# Fitting a minibinder to a bacterial glycosyltransferase family 1 protein

This site on a bacterial glycosyltransferase family 1 protein mixes aromatic and aliphatic side chains with polar loops, charges and exposed backbone. The chemical problem is to cover the greasy parts while giving new partners to any polar groups that lose their water. The starting point is a helical minibinder of 82 residues.

Target sequence: MRRRFMVCVDNRGYESSLEIRKLYEVLIDRVVEKHHQVRVIDESGEDYLYPEKFFAPVRLPHVTKEKLELMSA

Starting binder: MLTAAQIRYIFRSAKAFENGLLDFEMLYPAAAQFGSEGLKVLKFIKRAAKKEPDRMNEIFAEIDKMSDEELLKLAEKIKSLN

Structure prediction before any mutation:
């Protein structure tokens, strides 16, 4: 199963839901990608749509991804 | 049935839209992902913005102060208006 992580670089309007510089799990949602949004598991633990520009990609080693997935399980 | 967290997210998204931080192509899916109940909340907000545009920041501030229970009651009132 492919899981993506991205780093939050903007949180205006959603300051209680996203922390800048924190990693978040991103779920693949092709319908919203064409509208420049990403589906993100935010601080609530639920997934919501956020502007794609609020996040930057990150390259993580496989071991790091596995540890992050275990922590959120 | 909408959760309080979902209602807050819709209101925050609408506030962001009113402040120019989102466009409508982002706002609509933010509400629509929760089905007709989410769209009814969005419709309520749009009607309020059309009727009292100068009071929208005050309205958003009132919503931010509501407890989860108060938000759920508001969502039920919104549902009954349709």
């Amino acid at each position: 199963m492919r899981r993506r992580f991205m780093v939050c670089v903007d949180n205006r309007g959603y300051e209680s839901s996203l922390e800048i510089r924190k990693l978040y799990e991103v779920l693949i949602d092709r319908v919203v990608e064409k509208h420049h949004q990403v589906r993100v598991i935010d601080e609530s633990g639920e997934d919501y749509l956020y502007p794609e520009k609020f996040f930057a990609p990150v390259r993580l080693p496989h071991v790091t991804k596995e540890k992050l997935e275990l922590m959120s399980a | 049935m909408l959760t309080a967290a979902q209602i807050r997210y819709i209101f925050r998204s609408a506030k962001a839209f009113e402040n120019g931080l989102l466009d409508f192509e982002m706002l609509y899916p933010a509400a629509a992902q929760f089905g007709s109940e989410g769209l009814k909340v969005l419709k309520f907000i749009k009607r309020a913005a059309k009727k009292e545009p100068d009071r929208m920041n005050e309205i958003f501030a009132e919503i931010d102060k509501m407890s989860d229970e108060e938000l759920l009651k508001l969502a039920e009132k919104i549902k009954s208006l349709n």

All structures and binding effects here are computed rather than measured, so they may be mistaken. Each variant is made from, and compared with, the working design, meaning the best design up to that point.

## R12E

R12E likely disfavors complex formation. Binder Arg12, in helix 1, rests against target Tyr14 and hydrogen bonds to target Ser16 and Ser17. The glutamate variant has no reliable bound model, but a shorter, negative side chain may be a poor partner for a loop that also carries target Glu15. Arginine stays.

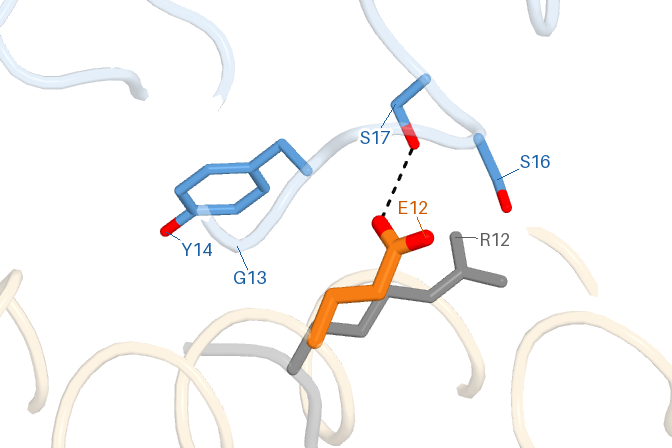
R12E beside target Tyr14, Ser16 and Ser17, with the old side chain gray, the new one orange and target residues blue. Here and below, any dashes link polar atoms that lie close in one sampled model; a bond that most other predictions lack is treated as absent in the text.

## Y9Q, R12S and L22F

The variant with Y9Q, R12S and L22F is predicted to associate far less readily than the working design. Binder Tyr9, in helix 1, lies against target Tyr14, Tyr48 and Leu49 and hydrogen bonds to that leucine's backbone. Binder Arg12 reaches the target's serines, and Leu22, in the binder's loop, covers target Pro51. The variant cannot be placed with confidence, and no single mutation can be blamed. None is kept.

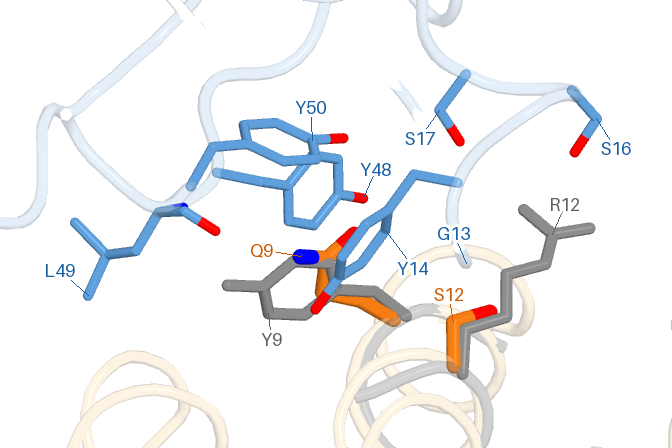
Y9Q and R12S laid onto the earlier design's pose, near target Tyr14, Ser16, Ser17, Tyr48 and Leu49.

## A30I

Predicted affinity for the A30I variant goes down sharply. Binder Ala30, in helix 2, only grazes target Leu49. There is no dependable structure with isoleucine, though its rigid, branched, nonpolar side chain may fit badly beside the polar groups of target Tyr14 and Gln37. Alanine stays.

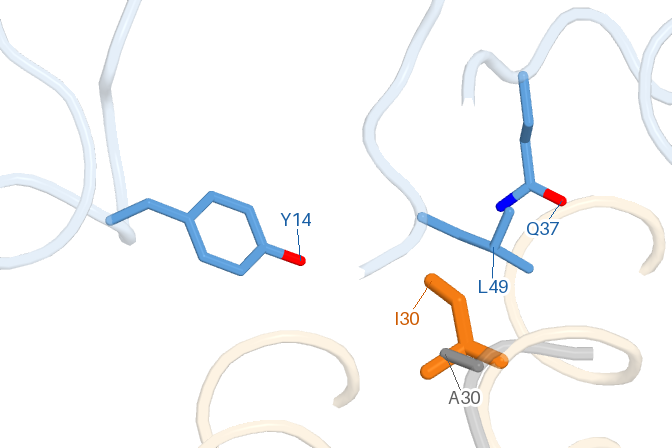
A30I with target Tyr14, Gln37 and Leu49.

## Y9H, L21K and V41T

Together, Y9H, L21K and V41T decrease the binder's predicted affinity for the target. Histidine offers a smaller, more polar ring where binder Tyr9 meets the target's tyrosines. Lysine puts a positive charge where binder Leu21 leans on target Arg12, while binder Val41, in helix 3, has no lasting target contact. Lost packing or charge repulsion could be responsible, but the new contacts are uncertain. The set is dropped.

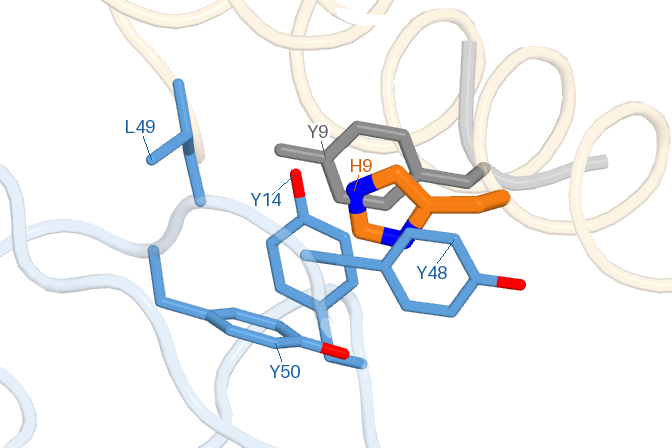
Y9H with target Tyr14, Tyr48, Leu49 and Tyr50.

## Q6L, M26W and A30Y

Q6L, M26W and A30Y make for a much weaker predicted binder. In the working design, binder Gln6 touches target Tyr48, and binder Met26 lies against target Gln37 and Pro51, with its backbone hydrogen bonded to that glutamine. Large aromatics at binder positions 26 and 30 might crowd the face of helix 2, although no trustworthy pose confirms this and the mutations are not separated. All are discarded.

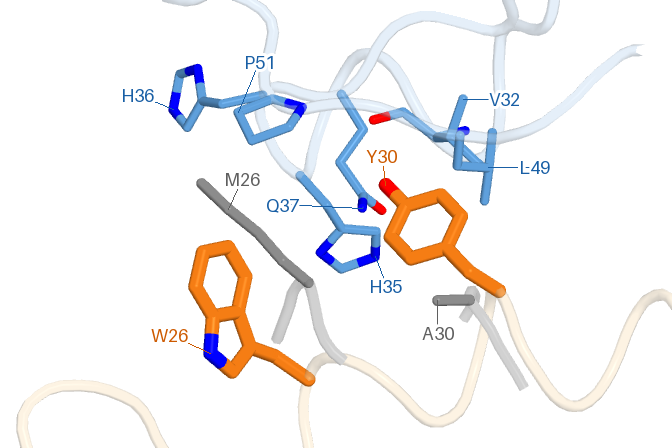
M26W and A30Y laid onto the earlier design's pose, near target His35, Gln37, Leu49 and Pro51.

## L22Q

Against the working design, the computed outcome for L22Q is a large loss. Binder Leu22 sits on target Pro51, and with glutamine the complex has no well-defined arrangement. A proline ring presents a hydrocarbon surface, which probably gives an amide little in return for shedding its water. Leucine stays.

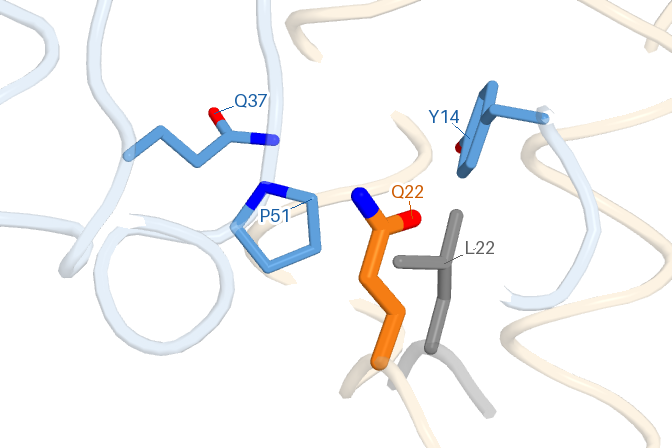
L22Q with target Tyr14, Gln37 and Pro51.

## Y9N

Y9N likely disfavors complex formation strongly. No convincing bound structure emerges, but asparagine is presumably too short to cover target Tyr14 and Tyr48 or reach the backbone of target Leu49 as binder Tyr9 does. A hydrogen bonding group is of little use out of reach of its partner. Tyrosine stays.

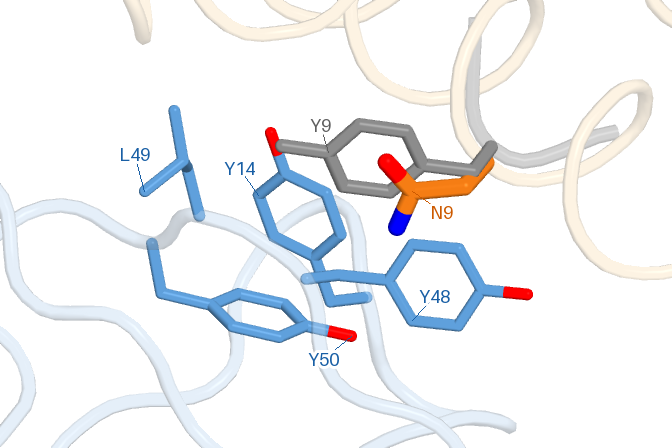
Y9N with target Tyr14, Tyr48, Leu49 and Tyr50.

## M26Q

The M26Q variant is predicted to associate far more readily than the working design. Binder Met26 contacts target Gln37 and Pro51. Its replacement still lies against target Gln37, gives up the proline contact and the bond from its own backbone, and hydrogen bonds to the backbone of target His35.

Glutamine has roughly methionine's reach but ends in an amide, which plausibly suits the exposed backbone here better than a thioether does. M26Q joins the working design.

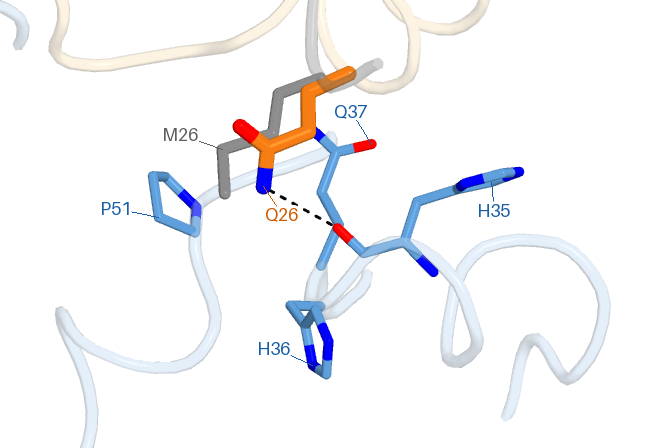
M26Q with target His35, His36, Gln37 and Pro51.

## N19K

Predicted affinity for the N19K variant goes up. Neither asparagine nor lysine at this helix 1 position holds a steady target contact in this comparison, so contacts do not explain the gain. Longer-range attraction and lysine's greater preference for helices are both possible reasons. N19K is carried forward with M26Q.

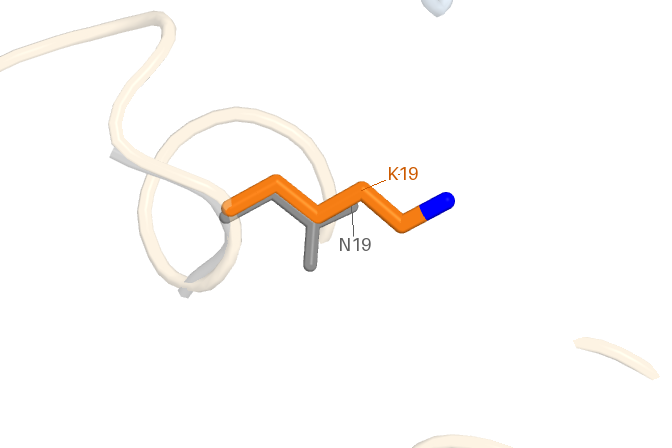
N19K, with no target residue close enough to be drawn.

## R12K

The R12K mutation does not appreciably alter the binder's predicted affinity. In the current working design, binder Arg12 touches target Tyr14 and hydrogen bonds to target Ser16. Lysine does the same and also reaches target Ser17. Either long, positive side chain seems able to do this job, and arginine stays.

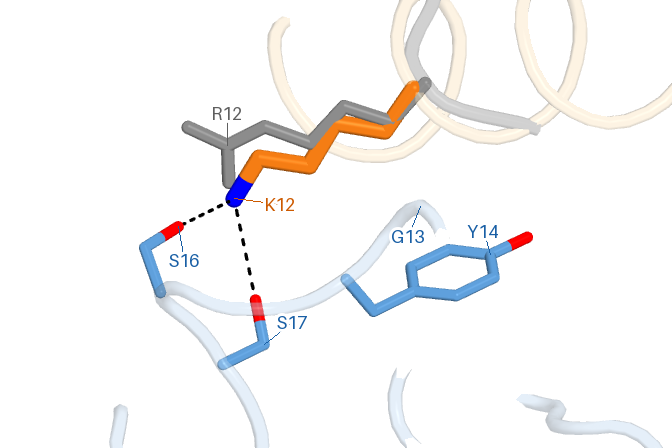
R12K with target Gly13, Tyr14, Ser16 and Ser17.

## Y9Q

Y9Q on its own gives a much weaker predicted binder. It removes the ring that nestles among target Tyr14, Tyr48 and Leu49, and the variant has no credible docking position. Glutamine is longer than asparagine yet also fares badly, suggesting that extra reach cannot replace a flat aromatic surface. The mutation is dropped.

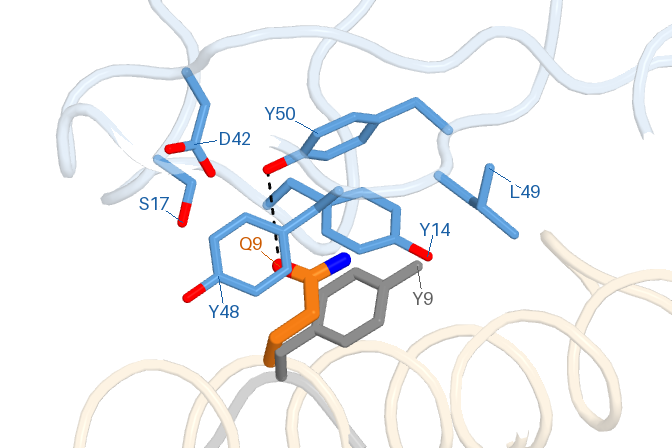
Y9Q with target Tyr14, Ser17, Asp42, Tyr48 and Leu49.

## R12K, L21A and P29I

Compared with the working design, the computed outcome for R12K, L21A and P29I is a gain. Binder Lys12 again engages target Tyr14, Ser16 and Ser17. Binder Ala21 keeps leucine's contact with target Arg12, adds target Phe54, and hydrogen bonds through its backbone to target Lys53. Binder Pro29 only brushes target Val32, Gln37 and Leu49, whereas isoleucine settles against target His35.

Elsewhere, binder Ser13 now presses on target Tyr14, and binder Lys15 meets target Gly13 and forms a salt bridge with target Glu15. A smaller residue may let the binder's loop approach more closely, and removing proline may steady helix 2. R12K alone changes little, but neither of the other mutations can be credited individually. All three are carried forward.

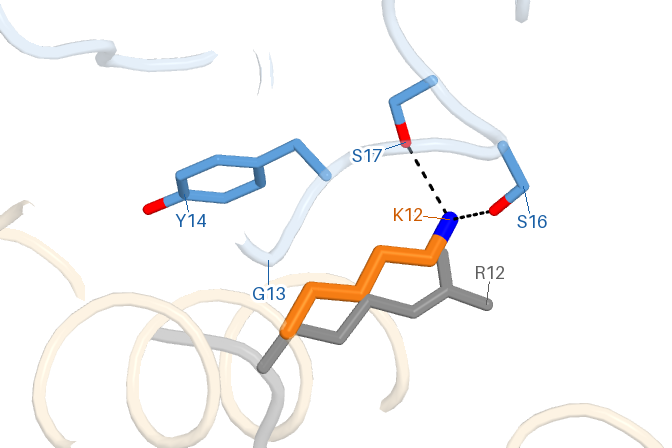
R12K in the combined variant, with target Gly13, Tyr14, Ser16 and Ser17.

## Y9W

Y9W likely disfavors complex formation by a wide margin. Tryptophan still covers target Tyr14, Tyr48 and Leu49, but the hydrogen bond to that leucine's backbone disappears, as does the salt bridge between binder Lys15 and target Glu15. Aromatic packing alone appears insufficient, so tyrosine's hydroxyl, its narrower shape or both probably matter. Tyrosine stays.

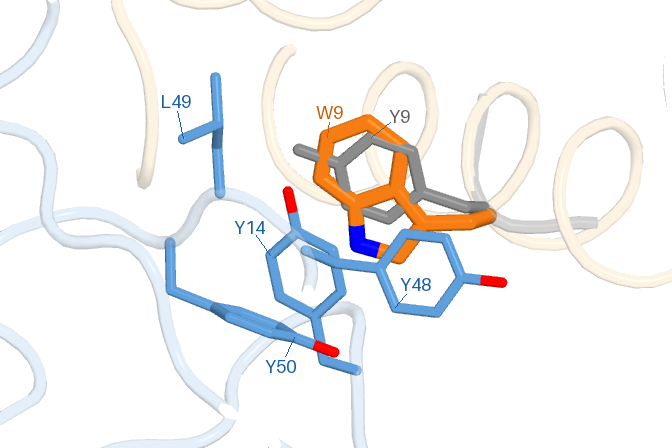
Y9W with target Tyr14, Tyr48, Leu49 and Tyr50.

## I10L

The I10L variant is expected to associate about as readily as the working design. Neither residue at this helix 1 position has a persistent target contact, so exchanging one hydrophobic isomer for another plausibly leaves the interface alone. Isoleucine stays.

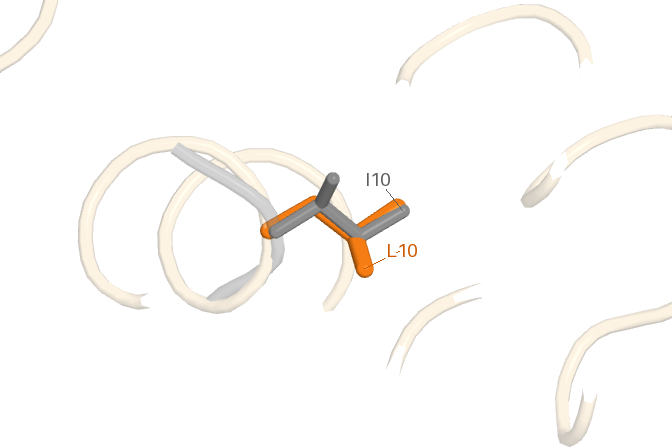
I10L, with no target residue near enough to be shown.

## A30Q

Predicted affinity for the A30Q variant stays about the same. Binder Ala30 has no steady partner here, while glutamine lies against target Gln37 and hydrogen bonds to it, to target Tyr14 and to the backbone of target Leu49. Meanwhile, binder Lys15 loses its salt bridge to target Glu15.

That loss and the cost of stripping water from an amide may cancel the new bonds. Glutamine's flexibility and polarity could explain why it is tolerated where isoleucine is not, although the surrounding designs differ. Alanine stays.

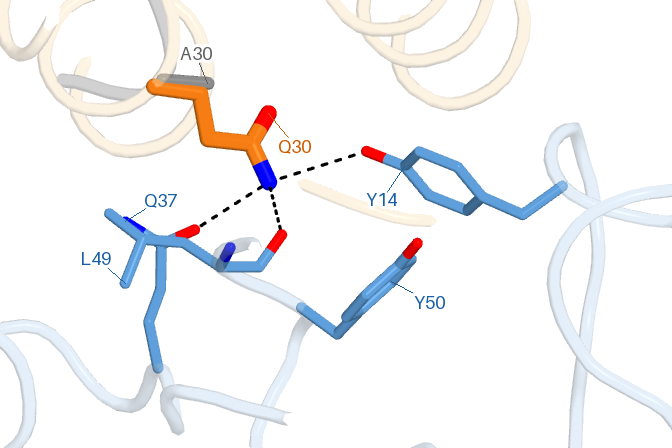
A30Q with target Tyr14, Gln37, Leu49 and Tyr50.

## Y9L

The Y9L mutation greatly decreases the binder's predicted affinity. Leucine is hydrophobic, but it has neither a ring to lay against target Tyr14 and Tyr48 nor a hydroxyl for the backbone of target Leu49. That explanation is an inference, since the variant's placement is uncertain. Tyrosine stays.

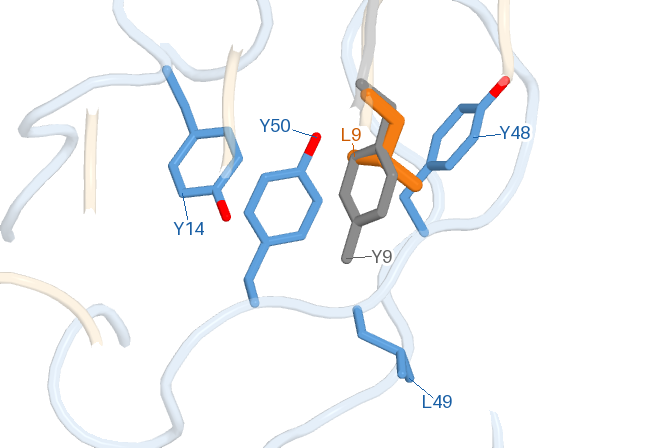
Y9L laid onto the earlier design's pose, near target Tyr14, Tyr48 and Leu49.

## A21Q

A21Q yields a weaker predicted binder. Glutamine preserves the contacts with target Arg12 and Phe54, but the bond from the binder's backbone to target Lys53 is lost. Binder Ser13 also stops packing against target Tyr14, and binder Lys15 lets go of target Gly13 and Glu15. The earlier design with leucine here lacks these same interactions, which suggests that a larger side chain holds this region away from the target. Alanine stays.

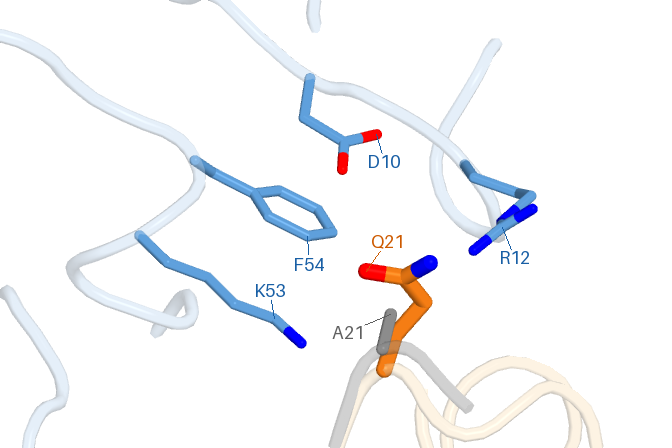
A21Q with target Asp10, Arg12, Lys53 and Phe54.

## The design with R12K, N19K, L21A, M26Q and P29I

The best design overall carries these five mutations and is predicted to bind far better than the start, with a confidently modelled interface.

Final binder: MLTAAQIRYIFKSAKAFEKGALDFEQLYIAAAQFGSEGLKVLKFIKRAAKKEPDRMNEIFAEIDKMSDEELLKLAEKIKSLN

In this model, binder Lys19 does reach the target, lying against target Arg12 and forming a salt bridge with target Glu15. Binder Gln26 hydrogen bonds to the backbones of target His35 and His36, and its own backbone bonds to target Gln37. Binder Glu25 also touches and hydrogen bonds to target His35.

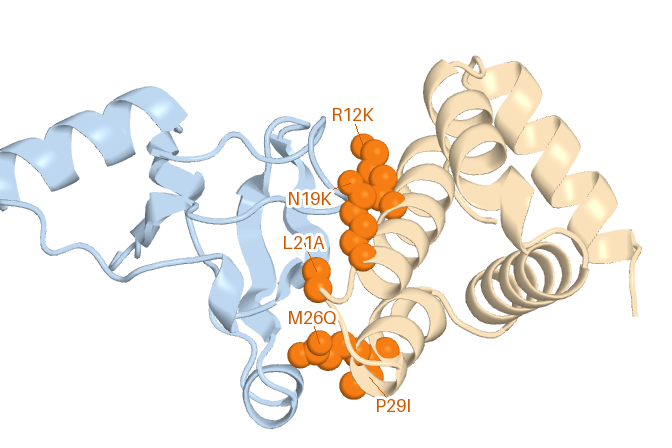
The whole final complex, with the target pale blue, the binder pale orange and side chains that differ from the start as orange spheres.

## What this target wants from a binder

The predictions favor tyrosine at binder position 9, where it both packs among target Tyr14, Tyr48 and Leu49 and bonds to the target's backbone. They also favor a hydrophobic leucine at 22 over target Pro51, and glutamine at 26 to meet the backbone around target His35. Binder Gln33 and Phe34 contact the target's strands in both the starting and final models, but are never varied.

Around that core, the models prefer arginine or lysine at binder position 12 for target Ser16 and Ser17, and lysine at 19, which joins binder Lys15 near target Glu15. A small alanine suits position 21, while isoleucine at 29 has support only as part of a combination.

For predicted affinity, the mutations to avoid in the binder are replacements of Tyr9, even by tryptophan, along with an acid at 12, a long side chain at 21, a polar amide at 22 and a bulky hydrophobe at 30.